Designing a minibinder against SecB

The target is the bacterial protein-export protein SecB.

Target sequence: MAKKKASEKKSEPAAASQGDGGAAQEQAGELSILVQYIKDLSFESPNAPMSLQGPGENPRLTVNVNVQAEAKEDDIYEVSLNFEGKTTNDAGVIYNLELVYAGIFKITGIPNEYLQQVLFVDCPTLLFPFMRRIIADMTQEGAFPPLMLDPIDFAKLYRENQAQIQASAKTS

Starting binder: NENDIPLVEVSNGFQDGDLRVSRRYVLIRRPDGTGVLVEEFDLNGRVERTEQEVPAAEVEAMWQALTRMFVRQ

Predicted structure:
């Protein structure tokens, strides 16, 4: 596989370059993933093999996806996707899957008013395919059909939440 | 109501230091087949909650819309 140099984590926008001597470090925003990892993973199928025979009576589904961001050092952030997927029926728990999938990001050259969007839109968008794969694999290893998440539009979720924060501030 | 059956709960949110935001949807089905959609928006512990009656004919479509946000087509 021809690989563009990953060591060029600070890539200037080449399309904007016209023979300038190269950008200063702060002229273009830069986002780098330093490391990605499973921070926590728990899969429980406590009523197997009986629960494998079908959905049972009154199946209920709970899905939670939460994004956390934590500053670690200057320009260094941990962003995590916190997932819970739980299915139950009248007989009890079918399965419970909890996953915290995280990455360490270096974010430079971005004005402070845009940092929140990078942390809560760009970073989780980059992490999501890996989380999606792990969730599908874990449910499949539990002898269930793989749980395949649809893509999440983090930009839409961010805008909707921000709009309601604004609306809540106005109802004093 | 103890006879109401929650069908699905989906939620999303984010936390940035002391700022915590979440939005939660719960679809509850009654014994007569009608439903209630509960929406909660939680900003740092201040919860804004609404309930919407769901006619029996619309409960299945509401379930599909909620699950399609996160879990399948």
């Amino acid at each position: 596989m021809a690989k563009k140099k990953a060591s060029e984590k600070k890539s200037e926008p080449a399309a904007a370059s016209q023979g300038d001597g190269g950008a200063a470090q702060e002229q273009a925003g830069e986002l780098s993933i330093l490391v990605q990892y499973i921070k926590d993973l728990s899969f429980e199928s406590p009523n197997a093999p009986m629960s494998l025979q079908g959905p049972g009576e009154n199946p209920r589904l709970t899905v939670n996806v939460n994004v956390q961001a934590e500053a670690k050092e200057d320009d260094i952030y941990e962003v995590s996707l916190n997932f819970e997927g739980k299915t139950t029926n009248d007989a009890g728990v079918i399965y419970n899957l909890e996953l915290v999938y995280a990455g360490i990001f270096k974010i430079t050259g971005i004005p402070n008013e845009y940092l929140q969007q990078v942390l809560f839109v760009d970073c989780p968008t980059l992490l999501f395919p890996f989380m999606r794969r792990i969730i599908a694999d874990m449910t499949q290893e539990g002898a269930f059909p793989p749980l395949m998440l649809d893509p999440i539009d983090f930009a839409k979720l961010y805008r909707e939440n921000q709009a309601q924060i604004q609306a809540s501030a106005k109802t004093s | 109501n103890e006879n109401d059956i929650p069908l699905v709960e989906v939620s999303n949110g984010f936390q940035d230091g002391d700022l915590r935001v979440s939005r939660r949807y719960v679809l509850i089905r009654r014994p007569d087949g009608t439903g209630v959609l509960v929406e909660e928006f939680d900003l740092n512990g201040r919860v804004e909650r609404t309930e919407q009656e769901v006619p029996a004919a619309e409960v299945e479509a509401m379930w599909q819309a909620l699950t399609r946000m996160f879990v399948r087509q």

Every structure and binding outcome described here comes from computation, not from experiment.

1. Problem: What does L7Y/E9D/V21A do to the starting design, the first incumbent? On binder strand 1, Leu7 pairs backbones with target Leu61, while Glu9 pairs with Leu61 and Val63 and forms a salt bridge to Arg60. Val21, on strand 2, touches target Asn161 and Ile165. Solution: The variant is predicted to impair binding and is dropped. It cannot be placed reliably on SecB, so contacts cannot show which swap is responsible.

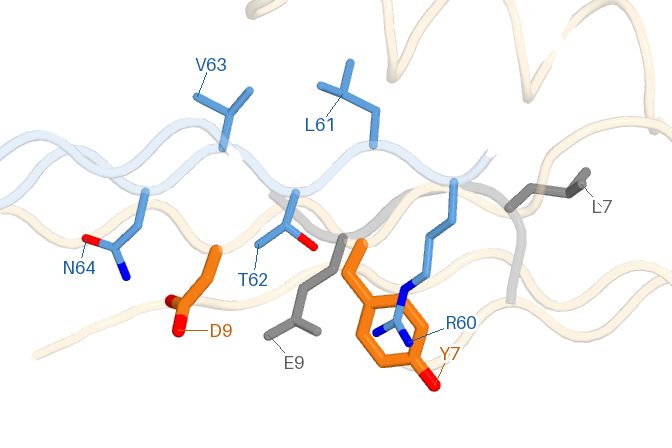
E9D and L7Y are laid onto the earlier pose beside target Arg60 to Asn64, with old side chains gray, new ones orange and target residues blue. These views use one predicted model apiece and draw its polar contacts as dashes; the text follows the consensus of the predictions, so the two can differ.

2. Problem: Binder Phe41, on strand 3, rests against the target helix bearing Asn161, Gln164 and Ile165. How does F41H fare? Solution: This swap is expected to reduce affinity, so Phe41 stays. No trustworthy pose emerges, but a smaller, more polar ring may cover the helix less well.

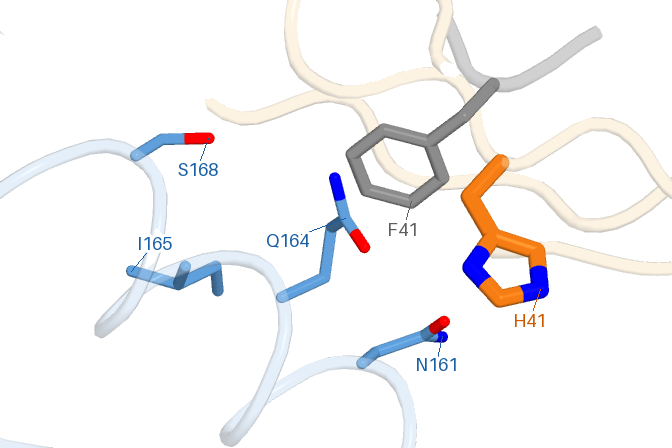
F41H is shown with target Asn161, Gln164, Ile165 and Ser168.

3. Problem: What follows from L7K/S11G/E48Q? Binder Leu7 pairs with target Leu61, and Ser11 pairs with Val63 and Val65 while hydrogen-bonding to Asn64. Glu48, on strand 4, bonds to target Gln164 and Ser168. Solution: Predicted binding is about the same, and the incumbent stands. Lys7 touches target Arg60 instead of pairing with Leu61, and Gln48 holds only Ser168. Gly11 keeps its backbone bonds, suggesting that these matter more than the serine hydroxyl.

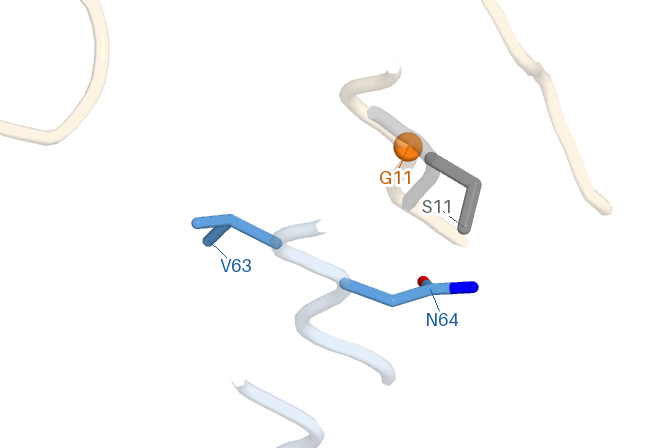
S11G appears beside target Val63 and Asn64.

4. Problem: Binder Asp16, at the far end of strand 1, lies against target Phe120. What is the effect of D16F? Solution: It is expected to enhance affinity greatly, and the variant becomes the incumbent. Phe16 reaches target Ala69, Glu70, Tyr77, Leu115, Leu119 and Phe120, while binder Leu19 also settles against Phe120. The ring probably fills a largely hydrophobic pocket where a carboxylate would be costly to bury.

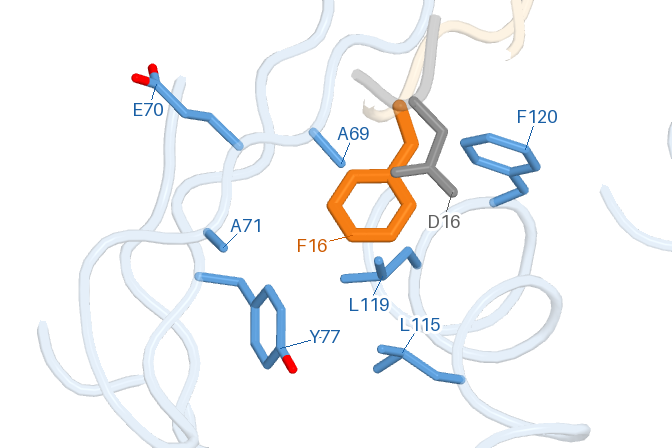
D16F is shown among target Ala69, Glu70, Tyr77, Leu115, Leu119 and Phe120.

5. Problem: In the incumbent, Val71 of the binder's last loop makes no lasting contact with SecB. Does V71I matter? Solution: Expected affinity hardly moves, and the swap is not adopted here. Ile71 does reach target Leu61 and Leu147, but this peripheral hydrophobic contact seems to add little by itself.

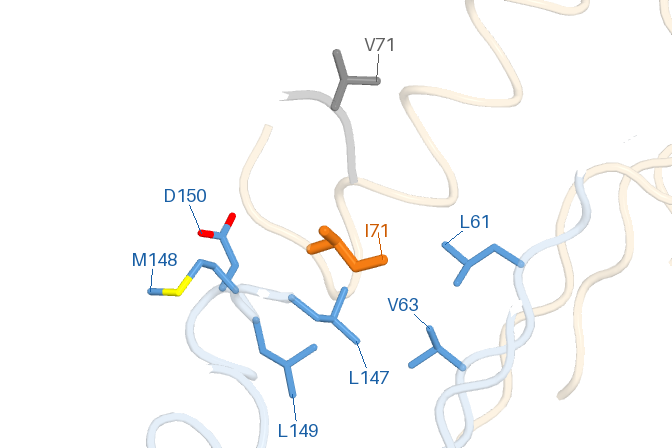
V71I is shown near target Leu61 and Leu147, with the old binder laid onto the new pose.

6. Problem: What about Q52V, on binder strand 4, where Gln52 has no regular partner on the target? Solution: Binding is predicted to stay level, so the incumbent remains. Val52 is also out of reach of SecB, which likely explains the result.

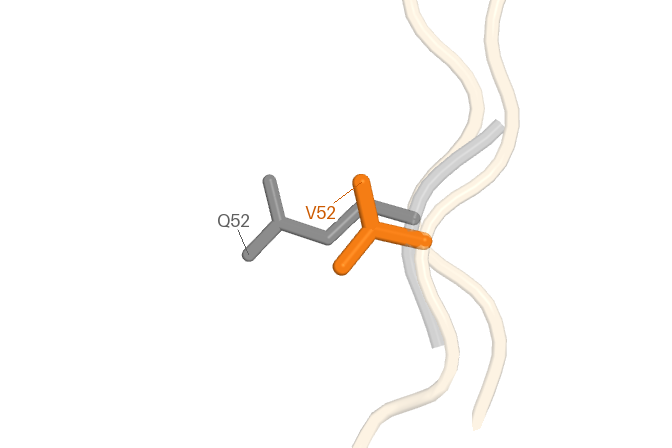
Q52V is shown with no target residue near enough to draw.

7. Problem: How does G13P/F16H/R68Y compare? Binder Gly13, on strand 1, pairs with target Val65 and Val67, Phe16 fills the pocket by target Phe120, and Arg68, on the binder helix, grazes target Asp150. Solution: The variant is predicted to impair binding severely and is discarded, with no dependable pose to inspect. Proline lacks the amide hydrogen used in strand pairing, and histidine is rather polar for the pocket. Either could contribute, but neither is isolated.

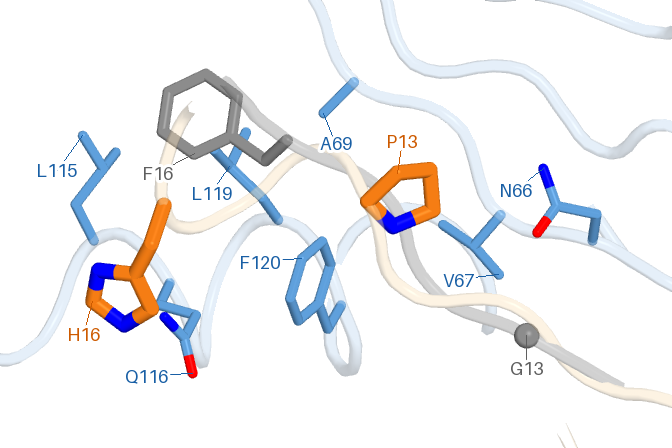
F16H and G13P are laid onto the earlier pose near target Asn66, Val67, Leu115, Leu119 and Phe120.

8. Problem: Met62, on the binder helix, does not engage SecB. What does M62R bring? Solution: No real change in affinity is expected, and Met62 is retained. Arg62 finds no steady partner either. A salt bridge reappears between binder Glu9 and target Arg60, apparently to little effect.

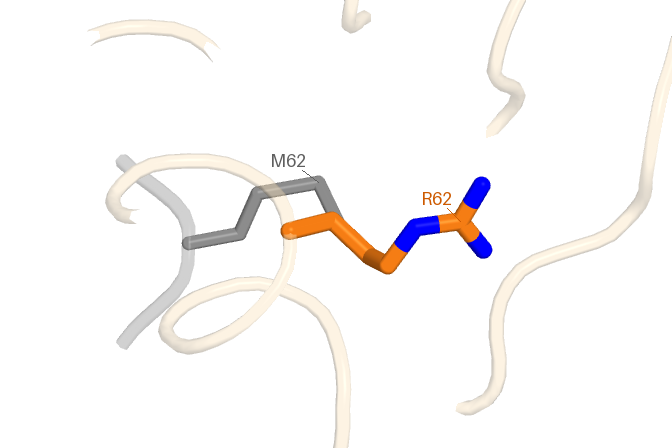
M62R is shown with no target residue in drawing range.

9. Problem: What happens with E9M/S11Q/F41Q? Besides pairing with the target strand, binder Glu9 touches its Thr62 and Ser11 bonds to its Asn64. Binder Phe41 covers target Asn161, Gln164 and Ile165. Solution: Together the swaps are expected to reduce affinity, and none is kept. Strand pairing survives, although Gln11 now only touches Asn64. Gln41 bonds to target Gln164 but gives up the ring's broader coverage, a plausible source of the loss.

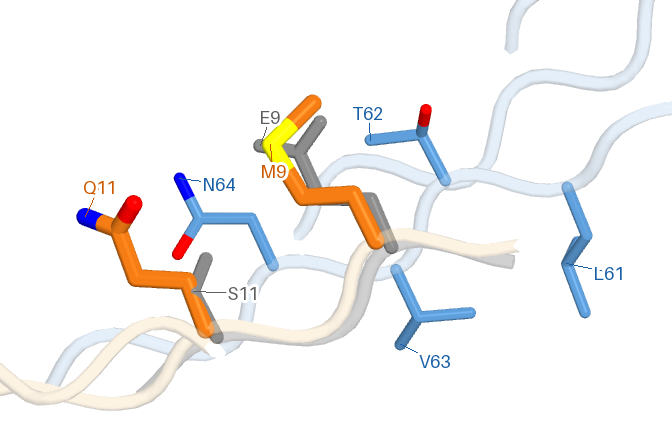
S11Q and E9M are shown along target Leu61, Thr62, Val63 and Asn64.

10. Problem: Binder Gln15 pairs with target Val67 and Ala69, Phe16 occupies its pocket, and Glu39, on strand 3, brushes target Gln164. Where does Q15N/F16I/E39F lead? Solution: It is predicted to impair binding, leaving the incumbent in place. Asn15 and Phe39 behave much like their predecessors, whereas Ile16 touches only target Ala69 and Phe120. An underfilled pocket is the likeliest cause, though the swaps come together.

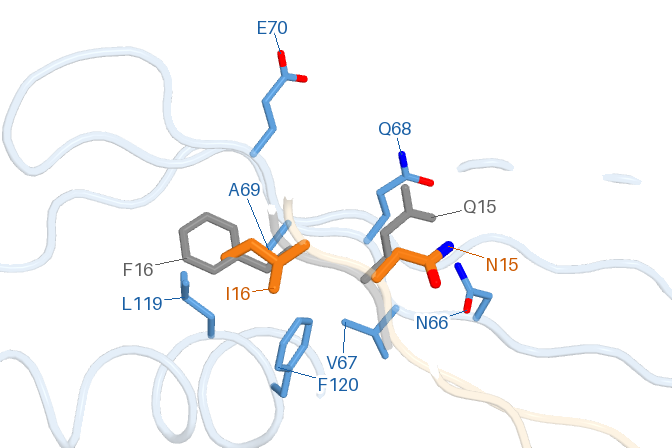
F16I and Q15N appear with target Val67, Ala69, Glu70, Leu119 and Phe120.

11. Problem: Binder Phe14, on strand 1, nestles among target Val67, Phe120, Leu157 and Asn161. What does F14P do? Solution: This swap is expected to reduce affinity sharply and is rejected. The complex cannot be modelled with confidence. Proline presumably both removes a ring that bridges the target's strand and helices and distorts the binder's pairing strand.

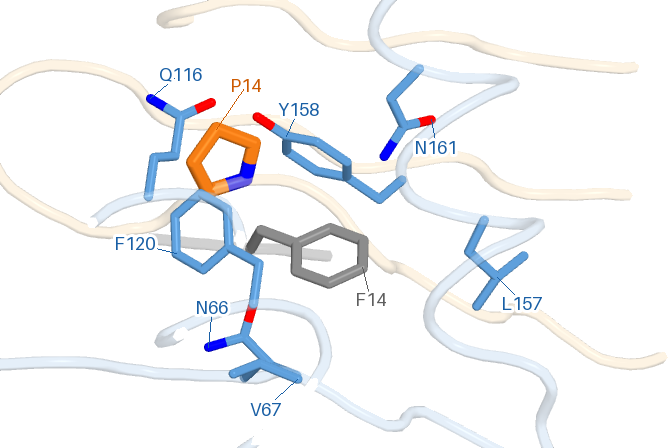
F14P is laid onto the earlier pose among target Val67, Phe120, Leu157, Tyr158 and Asn161.

12. Problem: How does F41Q behave alone, replacing the binder ring that lies on target Asn161, Gln164 and Ile165? Solution: By itself it is predicted to impair binding, so Phe41 stays. Gln41 touches only Gln164, and binder Arg23 trades its bonds to target Asn161 and Gln164 for a salt bridge to Glu160. As with histidine, a polar side chain seems a poor substitute for the broad nonpolar ring.

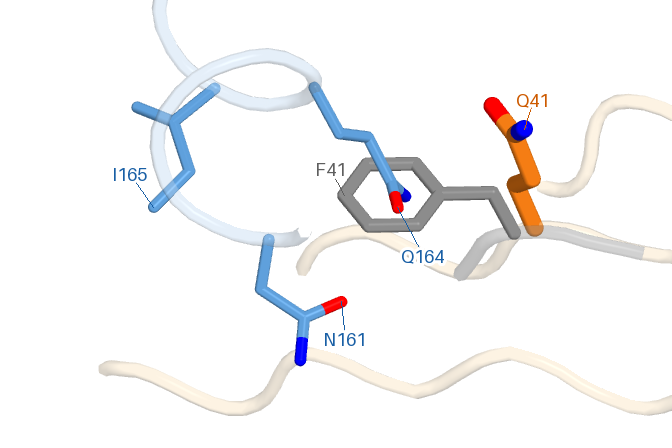
F41Q is shown against target Asn161, Gln164 and Ile165.

13. Problem: What comes of E2P/R29L/V71I? Binder Glu2 and Val71 lie in loops and Arg29 on strand 2, all without persistent target contacts. Solution: The combination is predicted to improve binding and becomes the incumbent. Ile71 meets target Leu147, while binder Ile5 gains contact with Arg60 and Phe70 with Val65. Pro2 and Leu29 stay off the interface, and V71I alone makes little difference, so the contacts do not fully explain the gain. An indirect effect on the binder's fold is possible.

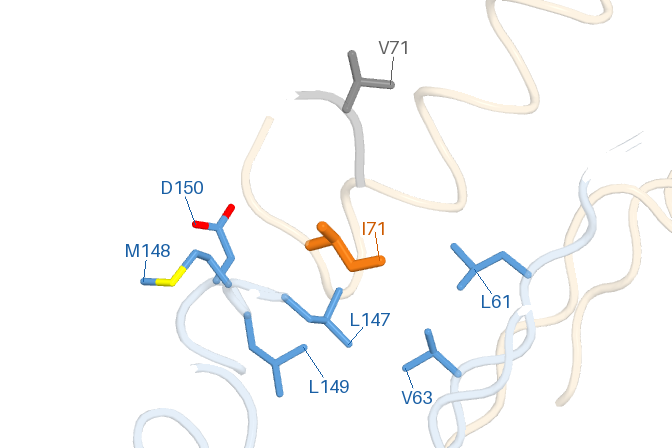
V71I is shown by target Leu61, Val63 and Leu147 to Asp150, with the old binder laid onto the new pose.

14. Problem: Binder Phe16 still contacts target Ala69, Glu70, Tyr77, Leu115, Leu119 and Phe120. What is the result of F16V? Solution: Valine is expected to reduce affinity by a wide margin and is not kept. It reaches only Ala69 and Phe120, and binder Leu19 loses its hold on Phe120. Hydrophobicity alone appears insufficient, since a short, branched side chain cannot span the pocket.

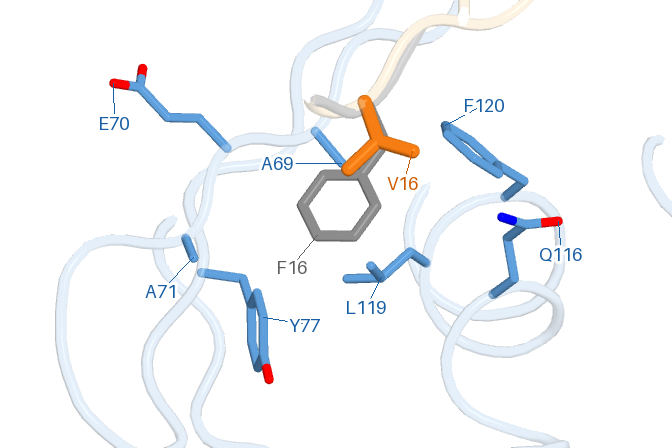
F16V is shown among target Ala69, Glu70, Tyr77, Leu119 and Phe120.

15. Problem: How does N12L/R23V/R68N turn out? Binder Asn12, on strand 1, touches target Leu157, Arg23 on strand 2 hydrogen-bonds to target Asn161, and Arg68 skims target Asp150. Solution: The variant is predicted to impair binding, and the incumbent holds. Leu12 adds contact with target Val65, but Val23 falls short of SecB and binder Glu48 loses its bonds to Gln164 and Ser168. Losing these polar links to the target helix may outweigh the extra packing.

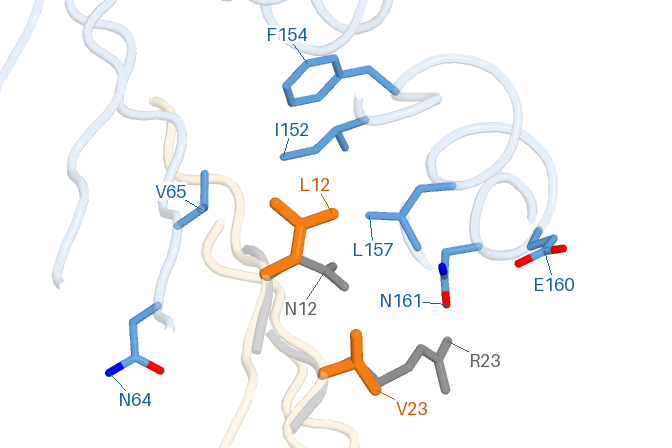
N12L and R23V appear with target Val65, Leu157, Glu160 and Asn161.

16. Problem: What does V8I/F41Y/F70Q change? Binder Val8 touches target Leu61, and Phe41 covers target Asn161, Gln164 and Ile165. Phe70, on the binder helix, sits against target Val63, Val65 and Ile152 and shares a backbone bond with Asp150. Solution: These swaps are expected to reduce affinity heavily and are set aside. Ile8 scarcely reaches Leu61, Tyr41 keeps only Gln164, and Gln70 leaves the hydrophobic patch while still bonding to Asp150. Nonpolar packing erodes at every edited site, so the blame may be shared.

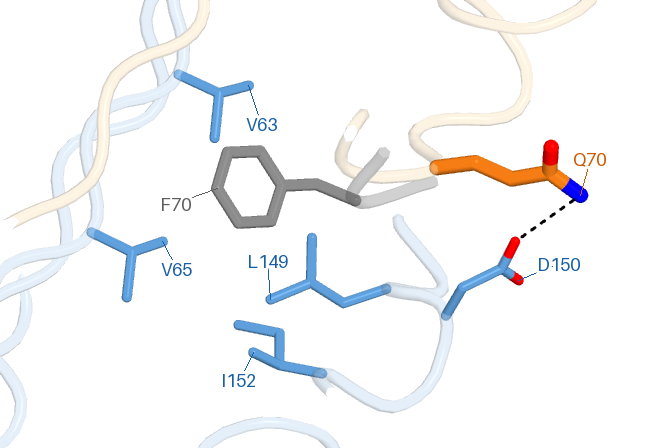
F70Q is shown with target Val63, Val65, Leu149, Asp150 and Ile152.

17. Problem: Binder Pro6, early in strand 1, leans on target Arg60. Does P6R make a difference? Solution: Predicted affinity is essentially unchanged, and Pro6 remains. Arg6 makes only glancing contact with Arg60, so this edge of the interface probably contributes little.

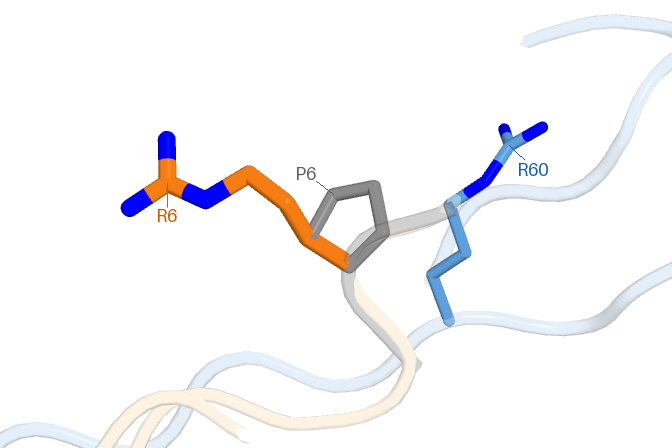
P6R is shown next to target Arg60.

18. Problem: How does Q15S/L19M/L29R perform? Binder Gln15 pairs with target Val67 and Ala69. On strand 2, Leu19 touches target Phe120 and Leu29 has no steady partner. Solution: The set is predicted to impair binding and is not carried forward. Ser15 and Met19 preserve the old contacts and Arg29 stays clear of SecB, though binder Ile5 slips off target Arg60. These small shifts leave the result largely unexplained.

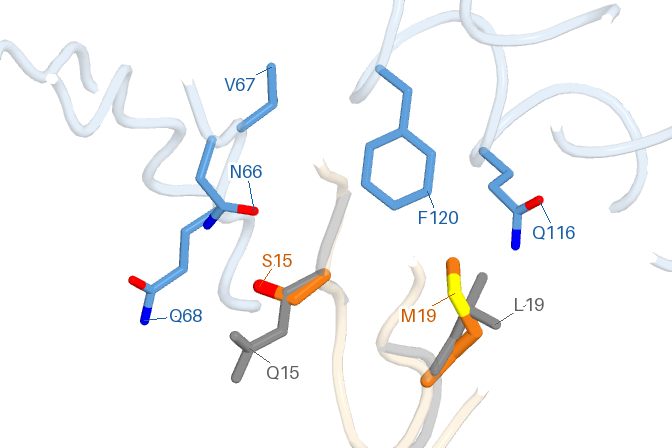
Q15S and L19M appear with target Asn66, Val67, Gln68, Gln116 and Phe120.

The best design overall is variant 13, which carries E2P/D16F/R29L/V71I and is predicted to improve binding greatly over the start.

Final binder: NPNDIPLVEVSNGFQFGDLRVSRRYVLILRPDGTGVLVEEFDLNGRVERTEQEVPAAEVEAMWQALTRMFIRQ

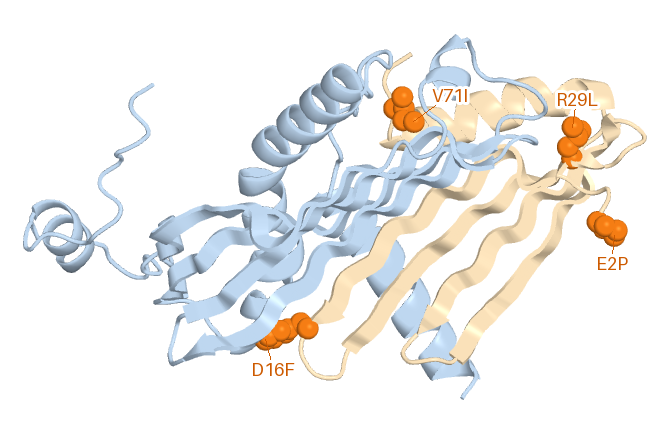
The final complex is shown with the target pale blue, the binder pale orange and the side chains that differ from the start as orange spheres.

The predictions favor a binder that lays a strand, here residues 7 to 15, along SecB Leu61 to Ala69. This pairing runs through the backbone and survives several side-chain changes, but both variants that put proline within it, at position 13 or 14, fare very poorly.

Around that strand, the predictions favor large nonpolar rings. The clearest case is binder Phe16, in the pocket lined by target Tyr77, Leu115, Leu119 and Phe120. Binder Phe14 bridges target Val67, Phe120 and Leu157, and Phe41 covers target Asn161, Gln164 and Ile165. Binder Phe70, on target Val63, Val65 and Ile152, also looks worth keeping, as does the long polar reach of Arg23 to target Asn161, although the evidence for both comes only from combined swaps. On these predictions, the things to avoid are aspartate or small, branched residues at position 16, more polar replacements for phenylalanine at 41 and probably 70, and proline in the paired stretch of the strand.